User: The target is transcription and mRNA export factor ENY2 from Spirurina.

Target sequence: MSAPSVSKAALERKFIECGERDRMKELLLQRLRESGWVEEVENMCRNCIQNKGIEQVTLEDVLSDVRVRARRAVPDEVKRELMHCIRSFLQQQSGINDL

Starting minibinder: MKKILKKLMKKLLKRAKKIAKKMPKGKKKKAKKYKKLMKKVMKKADNFEDSDFFDDIIDLLILALIATALVYALIEEEND

Predicted starting complex, target first:
Amino acid sequence: MSAPSVSKAALERKFIECGERDRMKELLLQRLRESGWVEEVENMCRNCIQNKGIEQVTLEDVLSDVRVRARRAVPDEVKRELMHCIRSFLQQQSGINDL
Amino acid sequence: MKKILKKLMKKLLKRAKKIAKKMPKGKKKKAKKYKKLMKKVMKKADNFEDSDFFDDIIDLLILALIATALVYALIEEEND
């Protein structure tokens, strides 16, 4: 639930403009690389391409096959860390402590 | 991060083009299909709109990893 004076789009734009989005993207990439997620998802993509064969495979085939599995594979610790950073940013912008 | 991932994907496309150039005539049709799929990945990444911060990052990373997998597959075809 957001205050009427702060829309999701306005908050997202402020999040980008102050550099916090870029910082969280860098953190996410670092954590995913450290956890082995990057290698795991690369293998998912390779297996999909290999199983379908390059003659038959489309980008949509690979993406639909991999997307859900890759999102589930993100470690819970990484998700919690990102959500903590977002919550801290929102608290700083709004002054709400119980977010 | 989008800038960093776009740079990586451009390097991957360059590498794929180099490998495809070196491939024997009998494998060039396959190499063209790898290049075509790689170009579609680049186009989708360029058109990406952010409506959910977490999903946007994950989708961009998936596209980069698809590009990486295509390069590795092309390298394997060259060595085969």

Reply: All structures and binding outcomes discussed here are computed predictions, not measurements.

User: What happens with Lys44Glu in the binder's second helix, plus Ile57Met and Ile58Thr in its third?

Reply: This mutant is inferior by the score, so the starting design remains the template. The replacements reverse a charge and exchange two branched hydrophobic side chains for a flexible one and a small polar one. Neither design can be placed reliably on the target, so contacts offer no explanation.

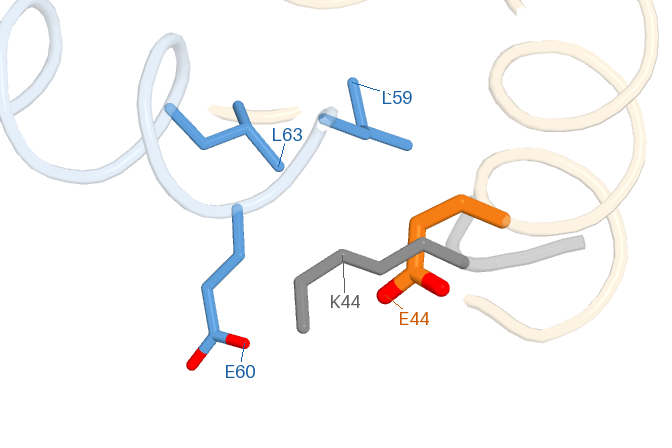
Lys44Glu with target Leu59, Glu60 and Leu63; close-ups show the old side chain in gray, the new one in orange and target residues in blue. Only one of the repeated predictions is pictured each time, with dashes for its possible hydrogen bonds; only those that persist from model to model count as bonds in the text.

User: How about Leu65Met, in the third helix?

Reply: It is computed to be about neutral and is not kept. Methionine is more flexible than leucine but still hydrophobic, and the binder's placement stays uncertain.

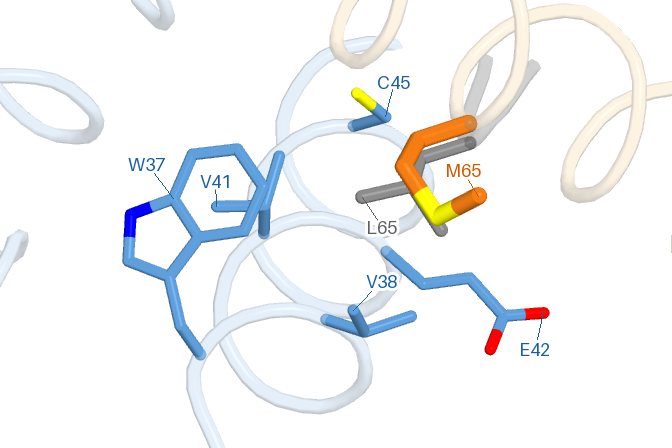
Leu65Met with target Trp37, Val38, Val41, Glu42 and Cys45.

User: And Ile57Trp, in the same helix?

Reply: That replacement is expected to help, and the mutant becomes the template. The binder now has a credible position, with Trp57 against the target's Met24, Lys25, Leu28 and Leu82. The indole probably reaches this largely nonpolar patch, which includes the lysine's hydrocarbon stem, more readily than the shorter isoleucine.

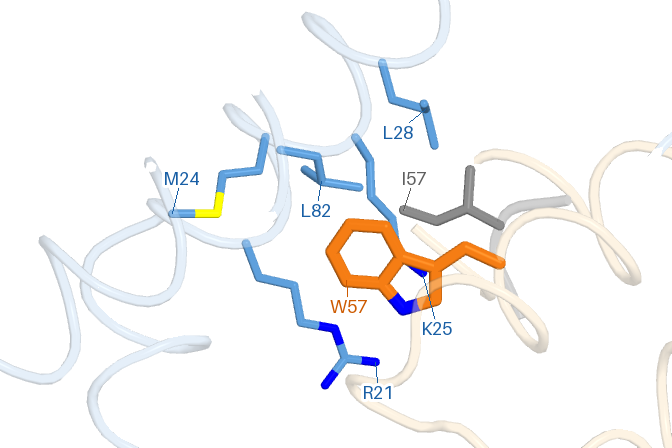
Ile57Trp with target Arg21, Met24, Lys25, Leu28 and Leu82.

User: What comes of combining Tyr34Glu, Asp52Thr and Tyr72Ile?

Reply: The combination is computed to be strongly unfavorable and is dropped. In the template, second-helix Tyr34 rests on target Ile54, and third-helix Tyr72 on target Arg46. Binder loop residue Asp52 forms a salt bridge with target Arg21, though it also lies near the target's like-charged Glu12. The mutant no longer docks convincingly. Disturbing several separate supports may be the cause, but no single replacement can be blamed.

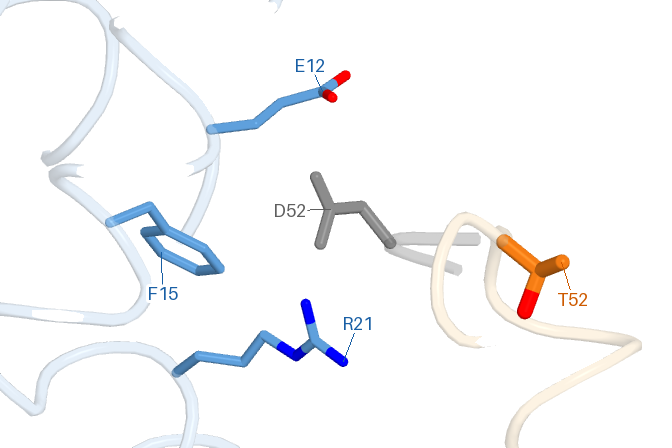
Asp52Thr, with the mutant overlaid on the template's pose, beside target Glu12, Phe15 and Arg21.

User: What does Leu65Gln do?

Reply: It is superior by the score and is carried forward. Leucine contacts target Trp37, Val38 and Val41, whereas glutamine contacts Val41 and Glu42. A polar tip on a hydrocarbon stem may suit this boundary between hydrophobic and charged surface. Binder Lys33, Ile58 and Ile62 also gain contacts with target Ile54, Val74 and Trp37, respectively, while binder Tyr72 leaves target Arg46, so the benefit may be spread out.

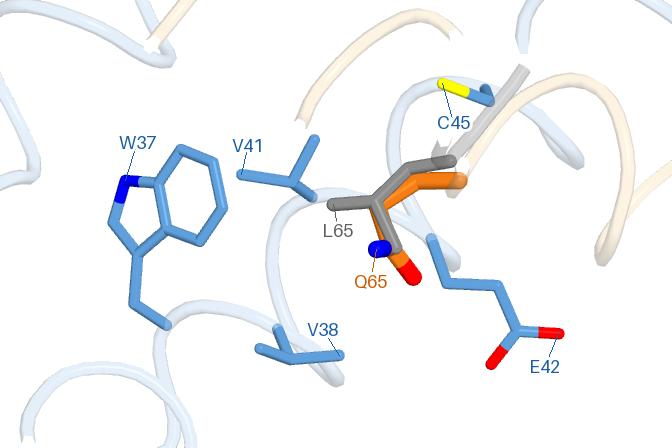
Leu65Gln with target Trp37, Val38, Val41, Glu42 and Cys45.

User: Farther along that helix, how does Leu70Met fare?

Reply: It is expected to hurt, so leucine stays. Both side chains meet target Ile49, but the mutant loses the contact between binder Gln65 and target Glu42. Leucine's shape may seat the helix better.

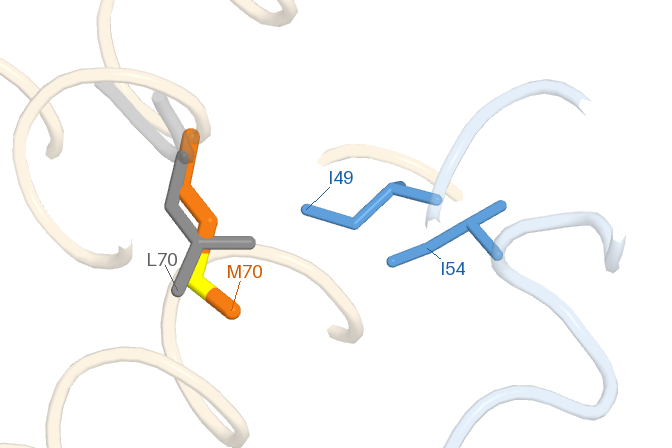
Leu70Met with target Ile49 and Ile54.

User: What about nearby Thr68Tyr?

Reply: By the score, it is inferior to the template, which keeps threonine. Either residue lies against target Glu42, so the aromatic ring adds bulk without finding a new partner. The contacts alone do not explain the penalty.

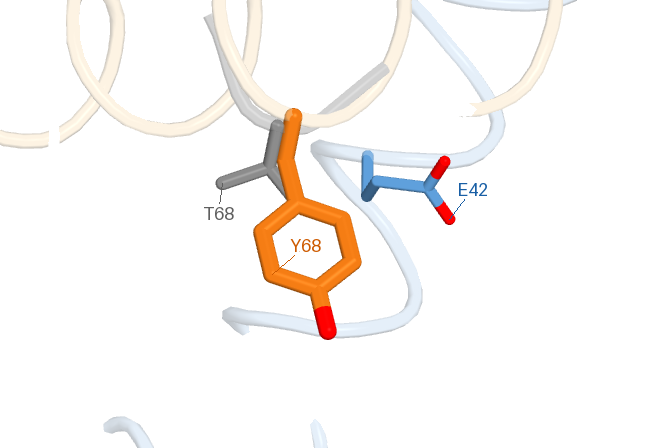
Thr68Tyr beside target Glu42.

User: And Phe53Asp, in the loop before the third helix?

Reply: This replacement is computed to be favorable and joins the template. Neither side chain touches the target consistently. Elsewhere, binder Asp59 settles against target Arg67, while binder Leu37 parts from target Leu59. The effect is presumably indirect, perhaps because aspartate often suits the position just before a helix.

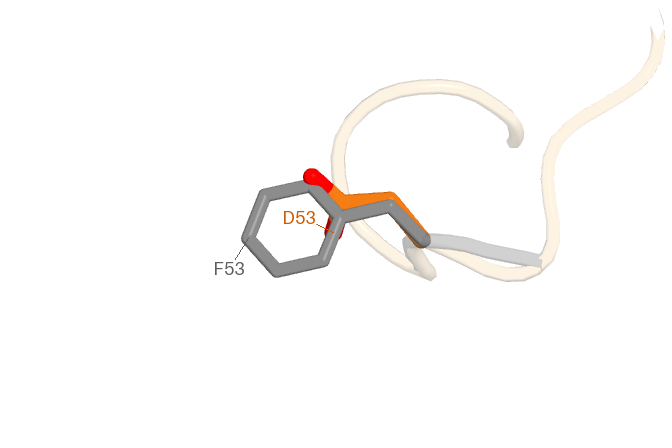
Phe53Asp, with no target residue near enough to draw.

User: Does Tyr34Val change anything?

Reply: The mutant is about level by the score, and tyrosine is retained. Valine preserves the second helix's contact with target Ile54, suggesting that a small hydrophobic group can serve as well as a ring here.

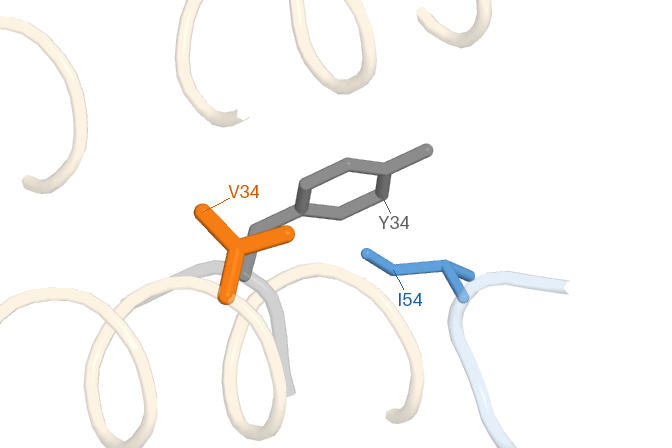
Tyr34Val beside target Ile54.

User: How do Lys30Phe, Asp50Asn and Asp59Thr do together?

Reply: They are expected to hurt, and the template stands. Phenylalanine on the second helix keeps lysine's contact with target Ile54 and adds Glu55. However, binder loop residue 50 trades salt bridges with target Arg21 and Lys25 for a backbone hydrogen bond to Arg21. Binder residue 59 gives up salt bridges with target Arg67 and Arg71, and only grazes Leu63 and Arg67. Binder Ile58 also loses target Arg71 and Val74. Lost charge pairing is a plausible cause, though the replacements are not tested separately.

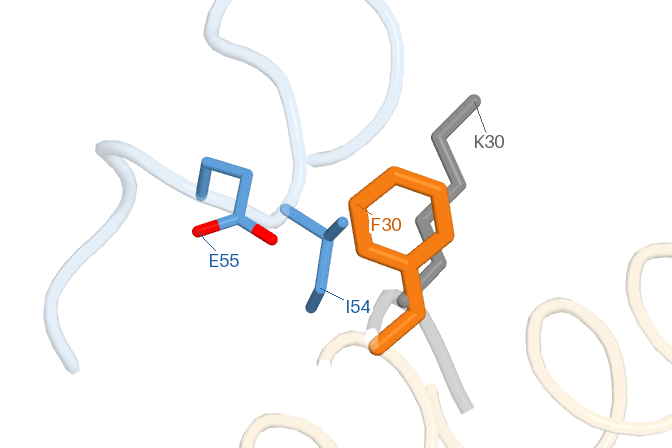
Lys30Phe with target Ile54 and Glu55.

User: What about Trp57Met, Ile66Val and Glu76Gln, all in the third helix?

Reply: This mutant is far inferior by the score and is set aside. Met57 retains target Lys25 and Leu28 but lacks tryptophan's contacts with Arg21 and Met24. Val66 meets the same target residues as isoleucine: Cys45, Leu59, Val62 and Leu63. Gln76 loses glancing contacts with target Arg46 and Gln50, and binder Leu61 leaves target Leu28. Smaller side chains may loosen both hydrophobic patches, but this mutant cannot apportion the loss.

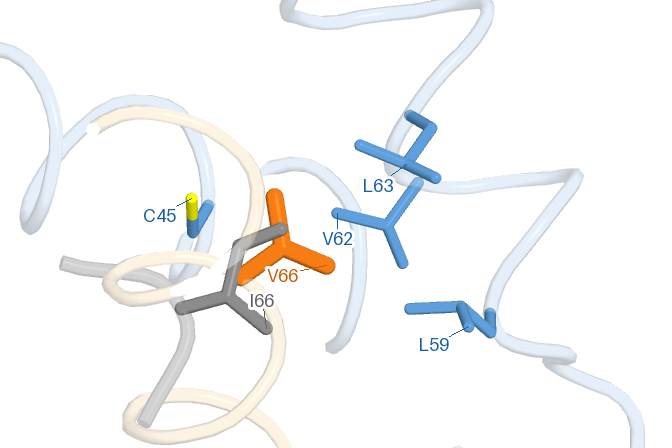
Ile66Val with target Cys45, Leu59, Val62 and Leu63.

User: On that helix again, what do Asp59Asn, Leu63Phe and Ala69Arg give?

Reply: They are expected to hurt considerably, and none is kept. Asn59 has a hydrogen bond to target Arg71 in place of salt bridges to Arg67 and Arg71. Binder Phe63, like the leucine it replaces, touches the target's Leu63. Arg69 keeps alanine's contacts with target Cys45 and Arg46 and pairs with Glu42, but brings positive charge close to Arg46. Although binder Asp52 gains packing against target Arg21, binder Ile58, Ile66 and Thr68 lose target Trp37, Cys45 and Glu42, respectively. The new salt bridge apparently cannot offset the combined disruption.

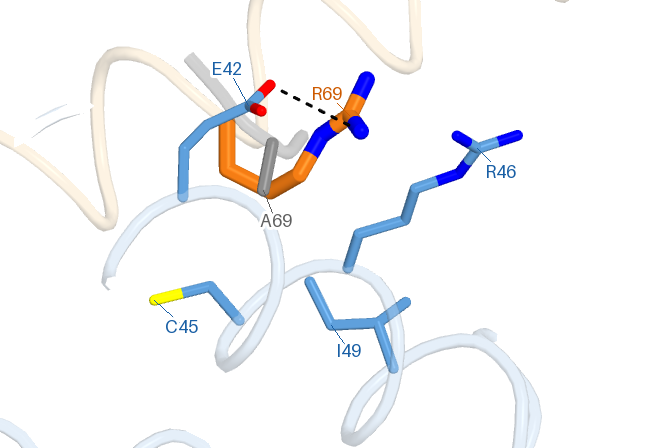
Ala69Arg with target Glu42, Cys45, Arg46 and Ile49.

User: And Ala69Asp by itself?

Reply: It is computed to be highly unfavorable, so alanine remains. Aspartate hydrogen-bonds to the backbone of target Arg46 but sits near the negative Glu42. Binder Ile62 loses target Trp37, and binder Ile66 loses target Leu59 and Leu63, although binder Leu37 regains that Leu59. With opposite target charges flanking this site, either charge meets a repelling neighbor. Small, neutral alanine probably lets the helix lie close.

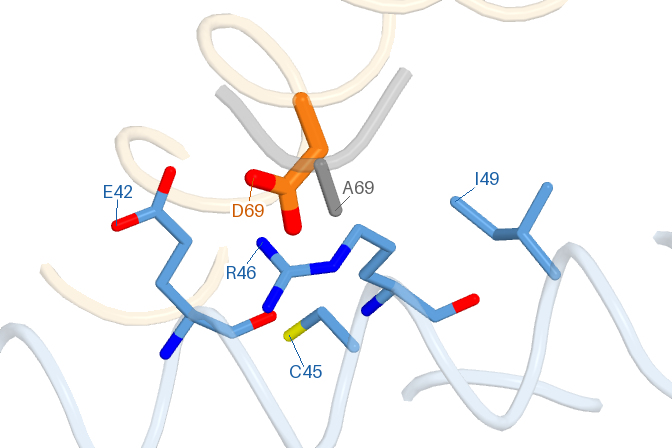
Ala69Asp with target Glu42, Cys45, Arg46 and Ile49.

User: What does Trp57Met do alone?

Reply: It is expected to make little difference, and the template keeps tryptophan. Methionine covers target Met24, Lys25 and Leu28 but not Arg21, while binder Phe54 slips off target Leu28. A long, flexible hydrophobic chain seems sufficient here. The large loss in the mutant that also carries Ile66Val and Glu76Gln therefore likely involves one or both of those, or their combination with methionine.

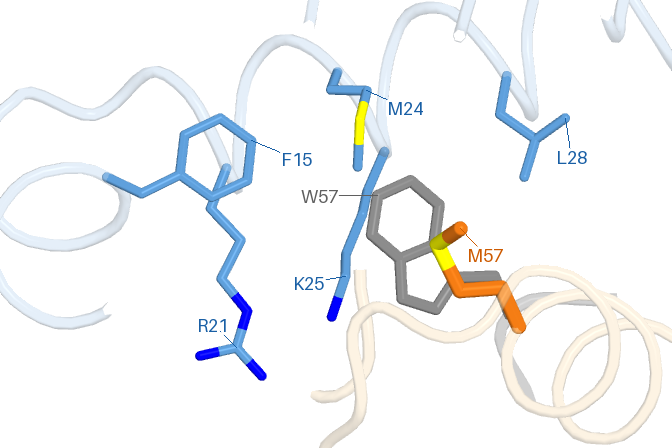
Trp57Met with target Phe15, Arg21, Met24, Lys25 and Leu28.

User: How does Phe54Tyr fare, at the start of the third helix?

Reply: The score is essentially unchanged, and so is the template. Phenylalanine contacts target Leu28, Val74, Lys79 and Leu82, while tyrosine keeps only Leu28 and Leu82. Binder Ile58 and Asp59 lose some packing too. Why these losses cost so little is unclear.

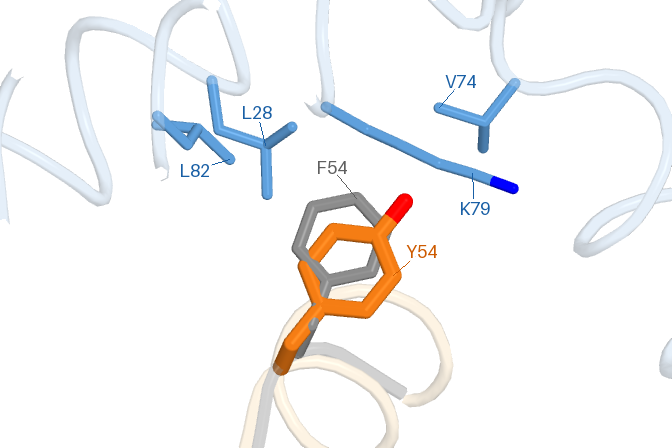
Phe54Tyr with target Leu28, Val74, Lys79 and Leu82.

User: What about Phe54Leu, Asp55Asn and Ile62Leu in that helix?

Reply: Together they are computed to be favorable, making this mutant the template. Leu54 keeps only target Leu28, and Asn55 still lies against target Arg71 without aspartate's salt bridge. Binder residue 62 shifts from target Trp37 and Ala70 to Leu63, Val66 and Arg67, while binder Ile4 loses target Glu26. Leucine's different branching at position 62 may fit that target helix better, but the credit belongs to the set.

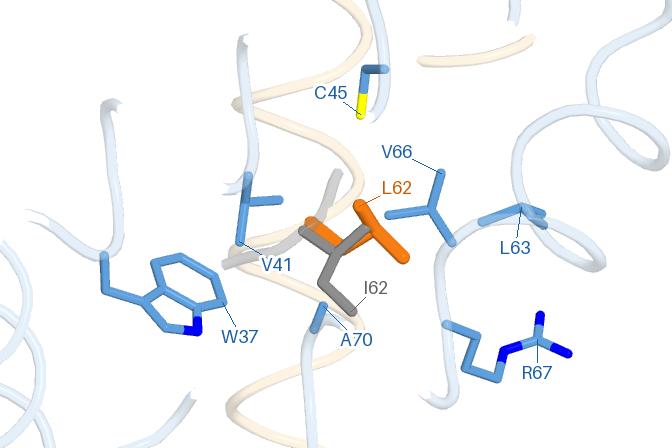
Ile62Leu with target residues including Trp37, Leu63, Val66, Arg67 and Ala70.

User: And Asp50Glu and Ser51Glu in the loop, with Gln65Val?

Reply: That mutant is inferior by the score and is not adopted. Glu50 preserves the salt bridges to target Arg21 and Lys25 but loses packing against Arg21, and Glu51 lacks serine's light touch on that pair. Gln65, now against target Trp37 and Val41, gives way to a valine against Val41 and Glu42. Binder Asp52 gains packing with target Arg21, but binder Lys30 leaves target Glu55, and binder Lys33 loses hydrogen bonds to the backbone of target Ile54 and Val57. These distant losses suggest that the combination shifts how the binder sits.

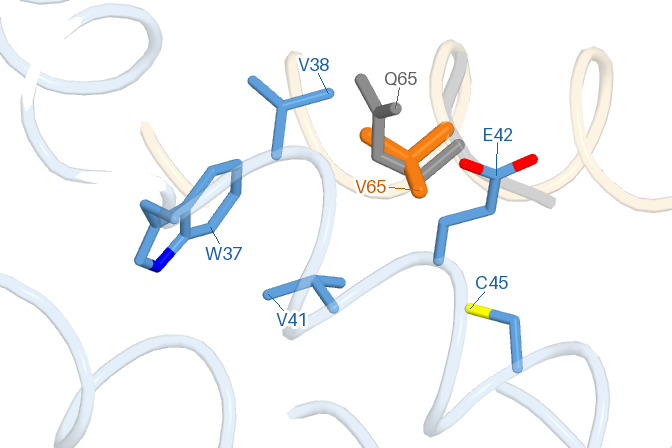
Gln65Val with target Trp37, Val38, Val41, Glu42 and Cys45.

User: What does Thr68Ser do?

Reply: It is computed to be roughly neutral, so threonine stays. Serine remains against target Glu42 and adds a hydrogen bond to it. Binder Lys30, Asp52 and Ala69 lose contacts with target Glu55, Phe15 and Glu42, respectively, which may cancel the gain.

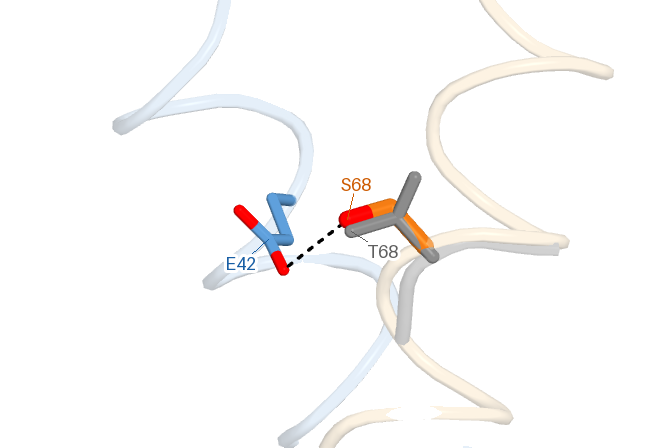
Thr68Ser beside target Glu42.

User: Which design is best overall?

Reply: The current template, carrying Phe53Asp, Phe54Leu, Asp55Asn, Ile57Trp, Ile62Leu and Leu65Gln, is far superior to the start by the score and has a confidently predicted interface.

Its sequence: MKKILKKLMKKLLKRAKKIAKKMPKGKKKKAKKYKKLMKKVMKKADNFEDSDDLNDWIDLLLLAQIATALVYALIEEEND

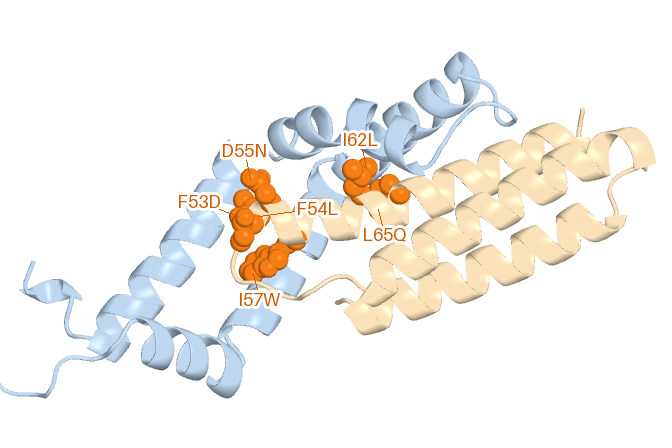
The whole final complex, with the target pale blue, the binder pale orange and side chains that differ from the start as orange spheres.

User: What does this target want from a binder?

Reply: The predictions favor a largely hydrophobic face on the binder's third helix. That means tryptophan or methionine at 57 against target Met24, Lys25 and Leu28, aliphatic residues at 54, 58 and 61 around target Leu28, and Leu62 and Ile66 by target Leu63. They also favor binder Gln65 and Leu70, threonine or serine at 68, alanine at 69, and aspartate at loop position 53.

Around that face, the modelled interface pairs binder Asp50 and Asp52 with target Arg21, binder Asp59 with target Arg67 and Arg71, and binder Lys44 with target Glu60. Binder Lys33 hydrogen-bonds to the target loop around Ile54, where binder position 34 accepts tyrosine or valine.

The predictions argue against charge at binder position 69, a bulky ring at 68 and methionine at 70. Removing the acids at 50, 52 and 59 or shrinking Ile66 also looks risky, though that evidence comes only from combined replacements.